# A minibinder against a DNA helicase

The target was a DNA helicase, or possibly one domain of it, from the class of enzymes that unwind double-stranded DNA.

Target sequence: MAILRVVPKTHAECNQLISVLHSKGLVYEPHYSSKPTSVIKPNEPVCIWTNCNAYEANRDDDFPHWAQTITVNQVYKALN

The binder was a helical miniprotein of 69 residues.

Starting design: SLSKKDRTTVMNLLSLVDGVSLKLIRKAIERYPDEIEKIVKEYQETGDVEKAVKELMKIYNKVVEEENQ

This is the structural model for those sequences.
């Protein structure tokens, strides 16, 4: 499954998520940034496209039914 | 020319395909926006995911070939 849905609950989880995405080299859509920004906010969905190494922060919660919802703690292993 | 909503739909559909390149997806959207818009509209009307993915991959693979020349 190539699309992940992650909803950080706290600022600490937001910082953890940013750190994992940066360490794995995922590019922020649509800016092609290799460095995550402060746009990741608590309780706002983050979309991870594992098939093209990209993510989108603060996405509308309009994920397709084949998206997999995971926790922030699960992201590191999901990207291995 | 594709709207953000249509571009998101393309990304959702192509999320089912392993190993696609974001750069090449963007080039496909840039080079073939009318063809992609037709695929998205048909998908919105029919809900036929498999057909939409197959048609999008035809365009994506065309761009792959163009970039390999």
């Amino acid at each position: 499954m190539a699309i992940l849905r992650v909803v950080p609950k706290t600022h600490a989880e937001c910082n953890q998520l940013i750190s994992v995405l940066h360490s794995k080299g995922l590019v922020y859509e649509p800016h092609y940034s290799s460095k995550p920004t402060s746009v990741i906010k608590p309780n706002e969905p983050v979309c991870i496209w594992t098939n093209c190494n990209a993510y989108e922060a603060n996405r509308d919660d309009d994920f397709p039914h084949w998206a997999q919802t995971i926790t922030v703690n699960q992201v590191y292993k999901a990207l291995n | 020319s594709l709207s953000k909503k249509d571009r998101t739909t393309v990304m959702n559909l192509l999320s089912l395909v392993d190993g696609v390149s974001l750069k090449l997806i963007r080039k496909a959207i840039e080079r073939y926006p009318d063809e992609i818009e037709k695929i998205v509209k048909e998908y919105q009307e029919t809900g036929d995911v498999e057909k939409a993915v197959k048609e999008l991959m035809k365009i994506y693979n065309k761009v792959v070939e163009e970039e390999n020349q």

The site combined strand residues, including the target's Trp49 and Ala54, with loop residues such as Ile3, Glu29, Tyr32, Asn51, Cys52 and Trp66. At the start, the binder's first helix lay against the two tryptophans, the loop after it hydrogen-bonded to Asn51, and its second helix met Glu29, Tyr32 and Cys52. All structures and binding effects described here were computed, and they would need confirming by experiment.

## The second helix and the loop before it

The first round made the replacement L22F, which was predicted to improve binding. In the binder's second helix, Leu22 had touched only the target's Cys52, whereas the phenylalanine spread across Val27, Glu29, Tyr32, Cys52 and Ala54. The broad ring probably covered this largely nonpolar patch more fully. The binder's Asn12 also exchanged a hydrogen bond to the target's Arg59 for one to Trp49, and the binder's Arg26 lost its salt bridge to Glu29. This design became the running best.

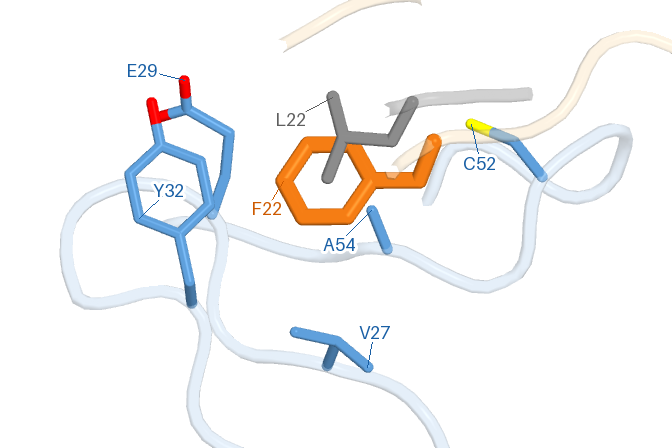
L22F beside the target's Val27, Glu29, Tyr32, Cys52 and Ala54, with the old side chain in gray, the new one in orange and target residues in blue. Dashes in these pictures mark polar contacts in a single prediction; some don't hold up in repeat predictions, and the text doesn't count them.

Round two paired F22L with K23P and was predicted to impair binding. The leucine reached only the target's Glu29 and Cys52, and the binder's Asn12 swung back to Arg59. Binder position 23 had no lasting contact as either lysine or proline, though proline can strain a helix. Either replacement could have contributed, and neither was kept.

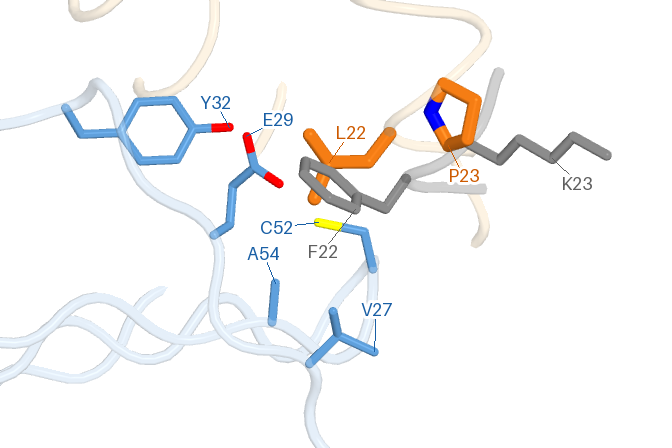
F22L and K23P, with the target's Val27, Glu29, Tyr32, Cys52 and Ala54.

Next came V20W, in the binder's loop, and it was predicted to be severely damaging. Val20 had only grazed the target's Asn51 and Cys52. Tryptophan pressed against both and reached Trp49, but the binder moved, losing the bonds from its Arg7 to the target's Glu29 and from its Asn12 to Trp49. The indole seemed to fit only by displacing the rest of the interface.

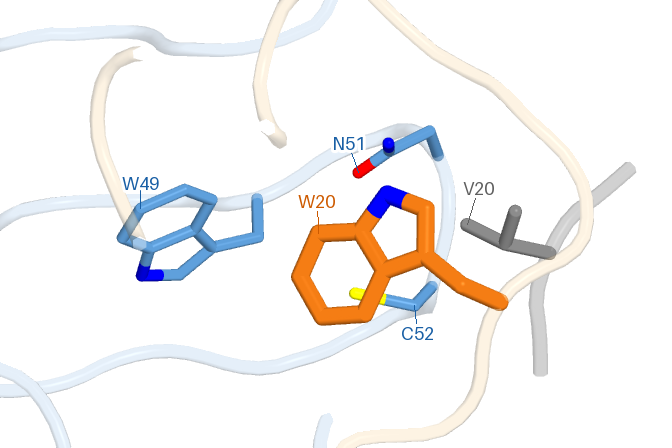
V20W with the target's Trp49, Asn51 and Cys52.

## The edges of the interface and the first helix

D6S and D18E, made together in round four, were predicted to be advantageous. Position 6 in the binder's first helix had no persistent target contact before or after. In the loop, Asp18 had rested on the target's Met1, and glutamate gave that up. The contacts did not explain the gain, nor could it be assigned to one replacement. Both were carried into the running best.

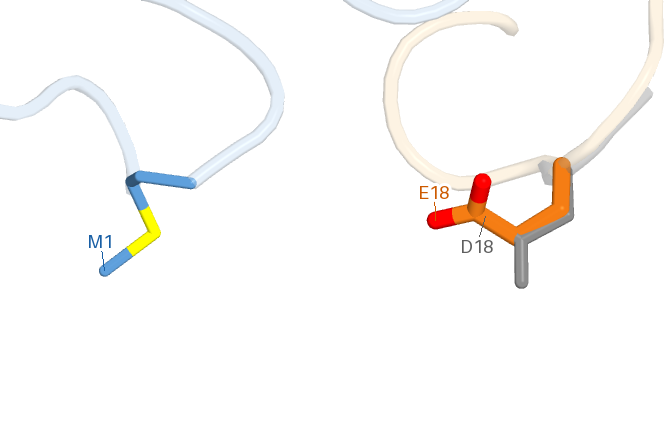
D18E and the target's Met1.

For L16A with S21T, the prediction was impaired binding. Leu16, in the binder's first helix, had lain against the target's Trp66, but alanine merely brushed Ala2, and the backbone hydrogen bond from the binder's Asn12 to Trp66 disappeared. Binder loop position 21 skimmed the target's Cys52 as either serine or threonine. Lost cover on the tryptophan was a plausible cause, although the pair did not isolate it.

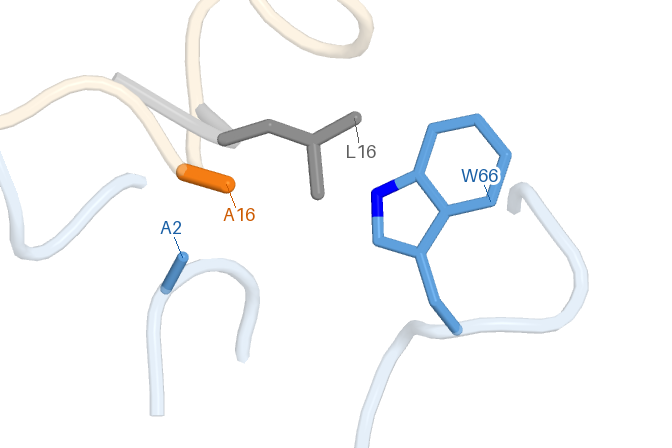
L16A with the target's Ala2 and Trp66.

Round six combined L14M and I25K, which were predicted to impair binding greatly. The binder's Leu14 had bonded to the target's Asn51 through its backbone, and Ile25, in the second helix, had lightly touched Cys52. The variant could not be placed reliably on the target, so its contacts were unknown. Both residues may have supported the binder's own core, where a lysine in particular would be unwelcome.

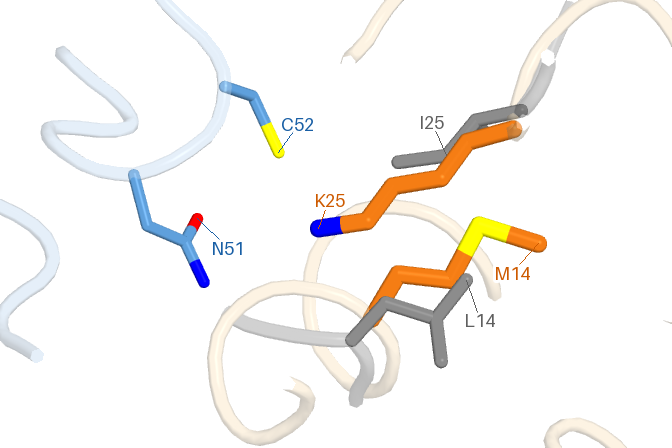
L14M and I25K with the target's Asn51 and Cys52.

## The patch around Tyr32

F22H was predicted to be tolerated, with no real change from the running best. Histidine met the same target residues as phenylalanine, from Val27 to Ala54, and the binder's Arg26 regained its salt bridge to Glu29. A flat ring apparently served here even when it was more polar. With nothing gained overall, Phe22 stayed.

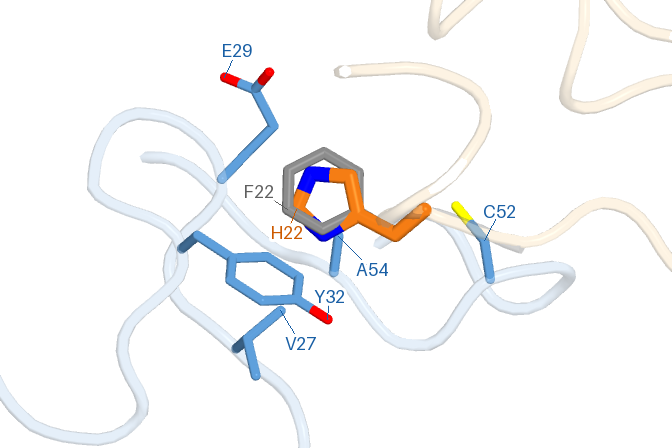
F22H against the target's Val27, Glu29, Tyr32, Cys52 and Ala54.

## The surface between Trp49 and Trp66

In round eight, S15K was predicted to be highly damaging. Ser15, in the binder's first helix, had nestled against the target's Ala2 and Ile3 while hydrogen-bonding to Trp66. With lysine, no dependable binding arrangement emerged. A long, positively charged side chain was probably hard to accommodate in so enclosed a spot.

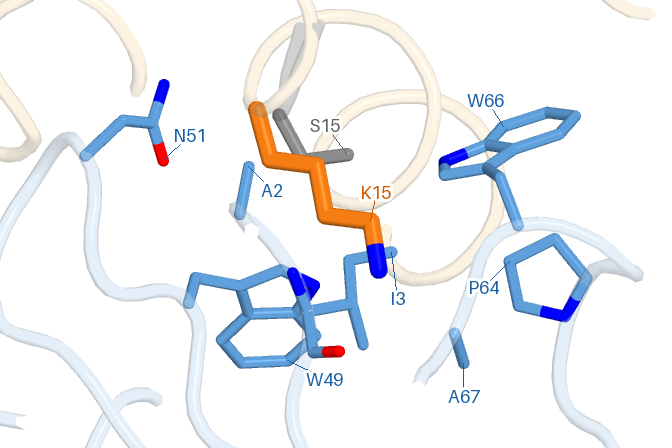
S15K laid onto the earlier design's pose, among the target's Ala2, Ile3, Trp49, Asn51 and Trp66.

The replacement N12V was also predicted to impair binding severely. One helical turn earlier, the binder's Asn12 had contacted the target's Ile3 and Pro64, bonded to Trp49, and reached Trp66 through a backbone hydrogen bond. The valine variant had no well-defined position on the target. Valine cannot form side-chain hydrogen bonds and its branching suits helices less well than many nonpolar residues, so either property might have mattered.

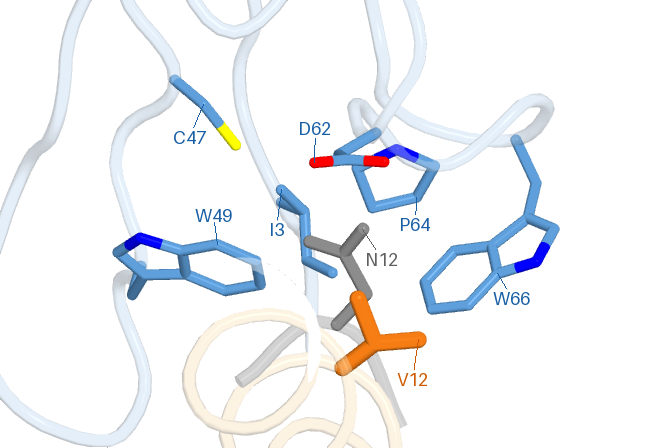
N12V with the target's Ile3, Trp49, Pro64 and Trp66.

## Around Glu29 and Asn51

Round ten introduced R7Y and F22I, a combination predicted to be very damaging. Arg7, in the binder's first helix, had formed a salt bridge with the target's Glu29. Tyrosine hydrogen-bonded to that glutamate and leaned on His31 and Tyr32, while the binder's Ile22 touched only Glu29 and Cys52. The binder settled differently, and its Asn12 left the target's Ile3 and Trp49. The new aromatic contacts apparently did not make up for these losses.

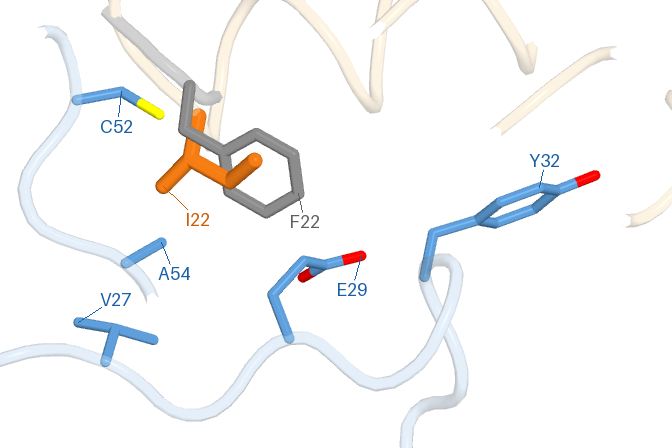
F22I with the target's Val27, Glu29, Tyr32, Cys52 and Ala54.

A large loss of binding was predicted for S15H with V20F. The binder's His15 gave up the serine's bond to the target's Trp66, but reached Trp49 and bonded to the backbone of Thr50 and Asn51. Its Phe20 sat more firmly on Asn51 and Cys52 than valine had, and its Leu14 lost the backbone bond to Asn51. Two rings may have crowded the same target loop, though their effects could not be separated.

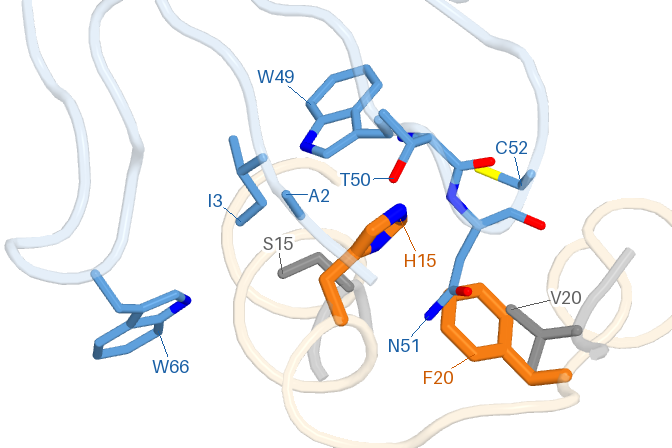
S15H and V20F with the target's Trp49, Thr50, Asn51, Cys52 and Trp66.

L14Y, tried alone, was predicted to be strongly damaging. Like leucine, tyrosine bonded to the target's Asn51 only through the binder's backbone, and the one loss was the backbone bond from the binder's Asn12 to Trp66. That hardly accounted for so large an effect. The side chain may instead have disturbed the packing of the binder's own helices.

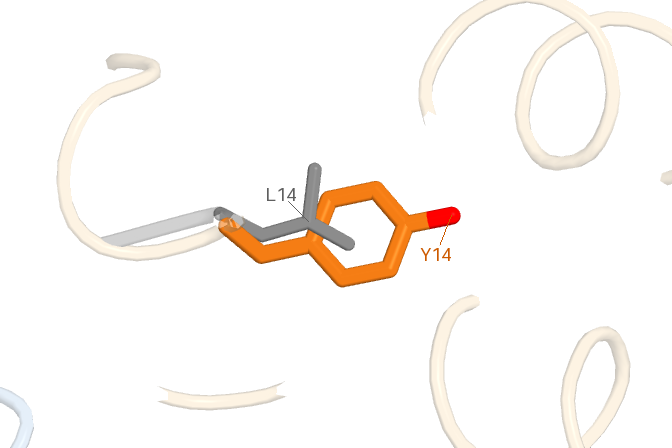
L14Y, with no target residue close enough to be drawn.

Round thirteen tested F22I by itself, and it was predicted to impair binding. Isoleucine kept the target's Glu29, Tyr32, Cys52 and Ala54 but fell short of Val27, which suggested that coverage of the whole patch mattered. The binder's Arg26 recovered its salt bridge to Glu29 without rescuing the result. The loss was smaller than in round ten, implying that R7Y had added to the damage there.

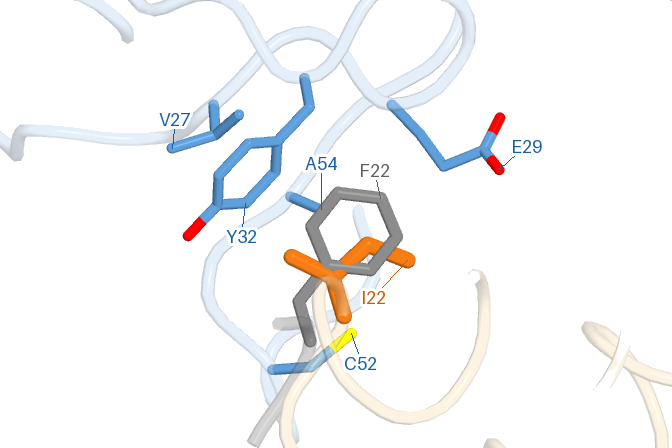
F22I alone, with the target's Val27, Glu29, Tyr32, Cys52 and Ala54.

## The Thr50 loop and the face of Trp66

S15D was predicted to improve binding. Where serine had bonded to the target's Trp66, aspartate lay against Ile3, Trp49, Asn51 and Cys52 and hydrogen-bonded to the backbone of Thr50, Asn51 and Cys52. A short carboxylate is well suited to accepting bonds from a loop's backbone amides, and it probably did so without the bulk of lysine or histidine. The binder's Leu13 gained contact with Trp66, while its Asn12, Leu14 and Val17 lost backbone bonds to the target. Asp15 joined the running best.

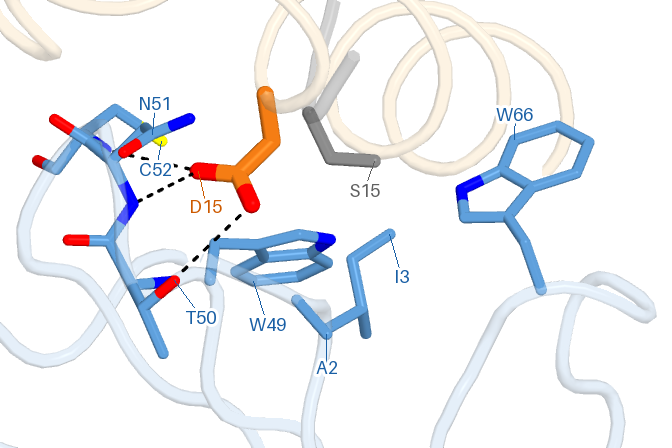
S15D with the target's Ile3, Trp49, Thr50, Asn51, Cys52 and Trp66.

At the neighboring binder position, L16S was predicted to be severely damaging. Leucine had covered the target's Trp66, and with serine the complex could not be modelled convincingly. A small hydroxyl side chain would offer little to the face of an indole.

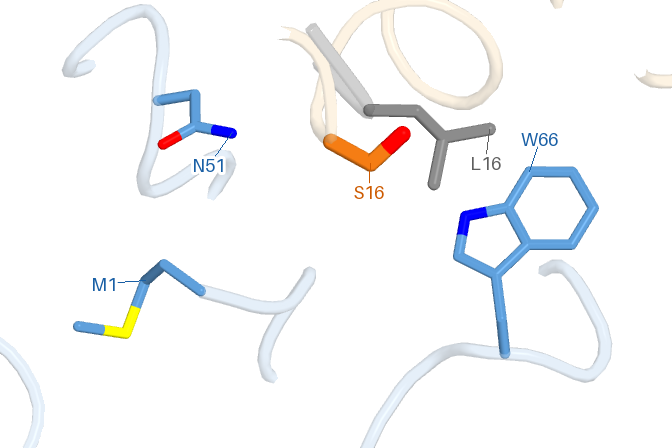
L16S laid onto the earlier design's pose, with the target's Met1, Asn51 and Trp66.

Round sixteen tried L16N, which was likewise predicted to impair binding greatly. Again the leucine's contact with the target's Trp66 gave way to an uncertain placement of the binder. Because asparagine is close to leucine in size, the result pointed to a need for nonpolar surface as well as volume.

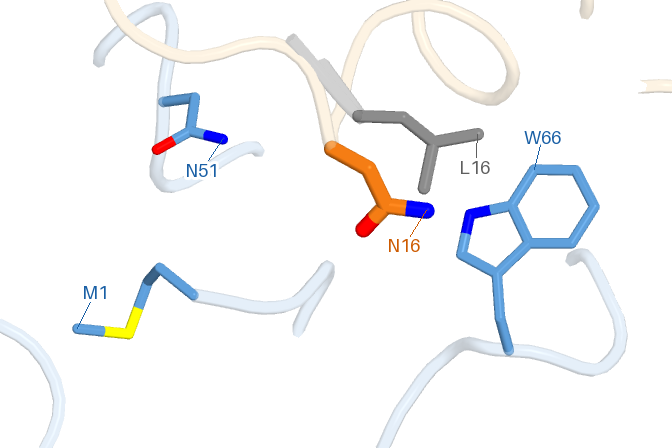
L16N laid onto the earlier design's pose, with the target's Met1, Asn51 and Trp66.

Together, D15S and F22L were predicted to be tolerated, leaving binding about level with the running best. Serine gave up the aspartate's bonds to the target's Thr50 loop but bonded to Trp66 again, and the backbone bonds from the binder's Asn12, Leu14 and Val17 returned. This time Leu22 spanned the same target patch as phenylalanine, Val27 included, which may have spared it a penalty. Still, the contacts did not fully explain why undoing two earlier gains cost nothing, and neither Asp15 nor Phe22 could be considered indispensable. The running best was unchanged.

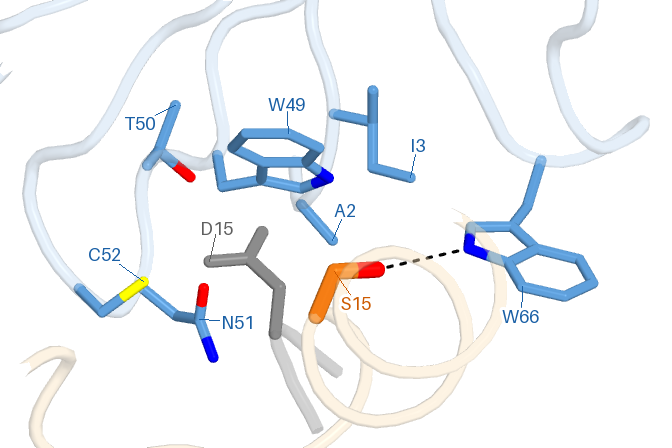
D15S with the target's Ala2, Ile3, Thr50, Asn51, Cys52 and Trp66.

The replacement L16I was predicted to impair binding, though less than the polar residues had. Isoleucine lay against the target's Trp66 just as leucine did, so the contacts offered no explanation. Branching next to the backbone may have fitted the ring, or the binder's helix, less comfortably.

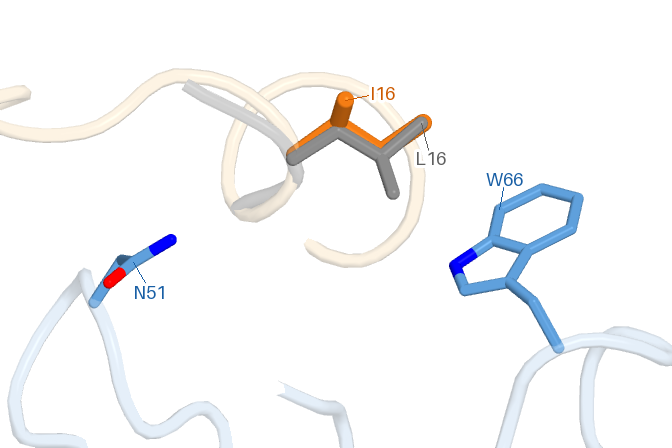
L16I with the target's Asn51 and Trp66.

## What the target favored

The best design overall came from round fourteen and carried D6S, S15D, D18E and L22F. It was predicted to bind far better than the starting design, and its interface was modelled with confidence.

Final design: SLSKKSRTTVMNLLDLVEGVSFKLIRKAIERYPDEIEKIVKEYQETGDVEKAVKELMKIYNKVVEEENQ

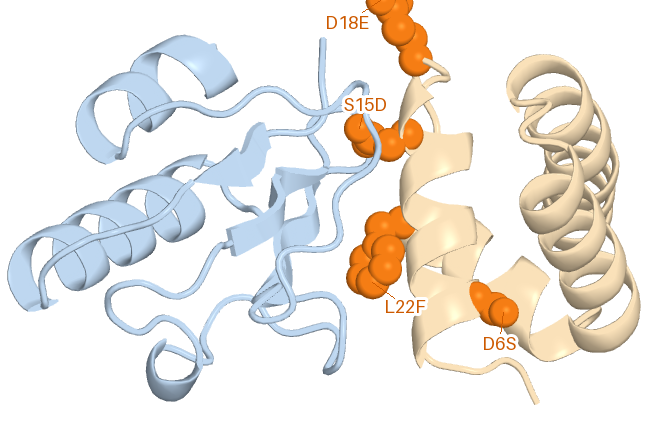
The whole final complex, with the target in pale blue, the binder in pale orange and the side chains that differ from the start as orange spheres.

The predictions favored an interface carried mainly by the binder's first helix. Position 12 did better with asparagine, bonded to the target's Trp49, than with valine. Position 15 suited a small hydrogen-bonding residue, either aspartate facing the backbone from Thr50 to Cys52 or serine facing Trp66. Position 16 preferred leucine against Trp66, with the binder's Leu13 and Val49 alongside. Nearer the start of the helix, the binder's Lys4 and Arg7 paired with the target's Glu56 and Glu29, although only the arginine was probed.

In the second helix, the predictions favored a side chain at position 22 that covered the target's Val27, Glu29, Tyr32, Cys52 and Ala54. Phenylalanine and histidine both did so, and leucine did in only one setting. The predictions argued against isoleucine there, polar or β-branched residues at binder position 16, long or bulky ones at 15, large aromatics at 20, and replacing Leu14. Added contacts were no benefit when they came with crowding or displacement of the binder.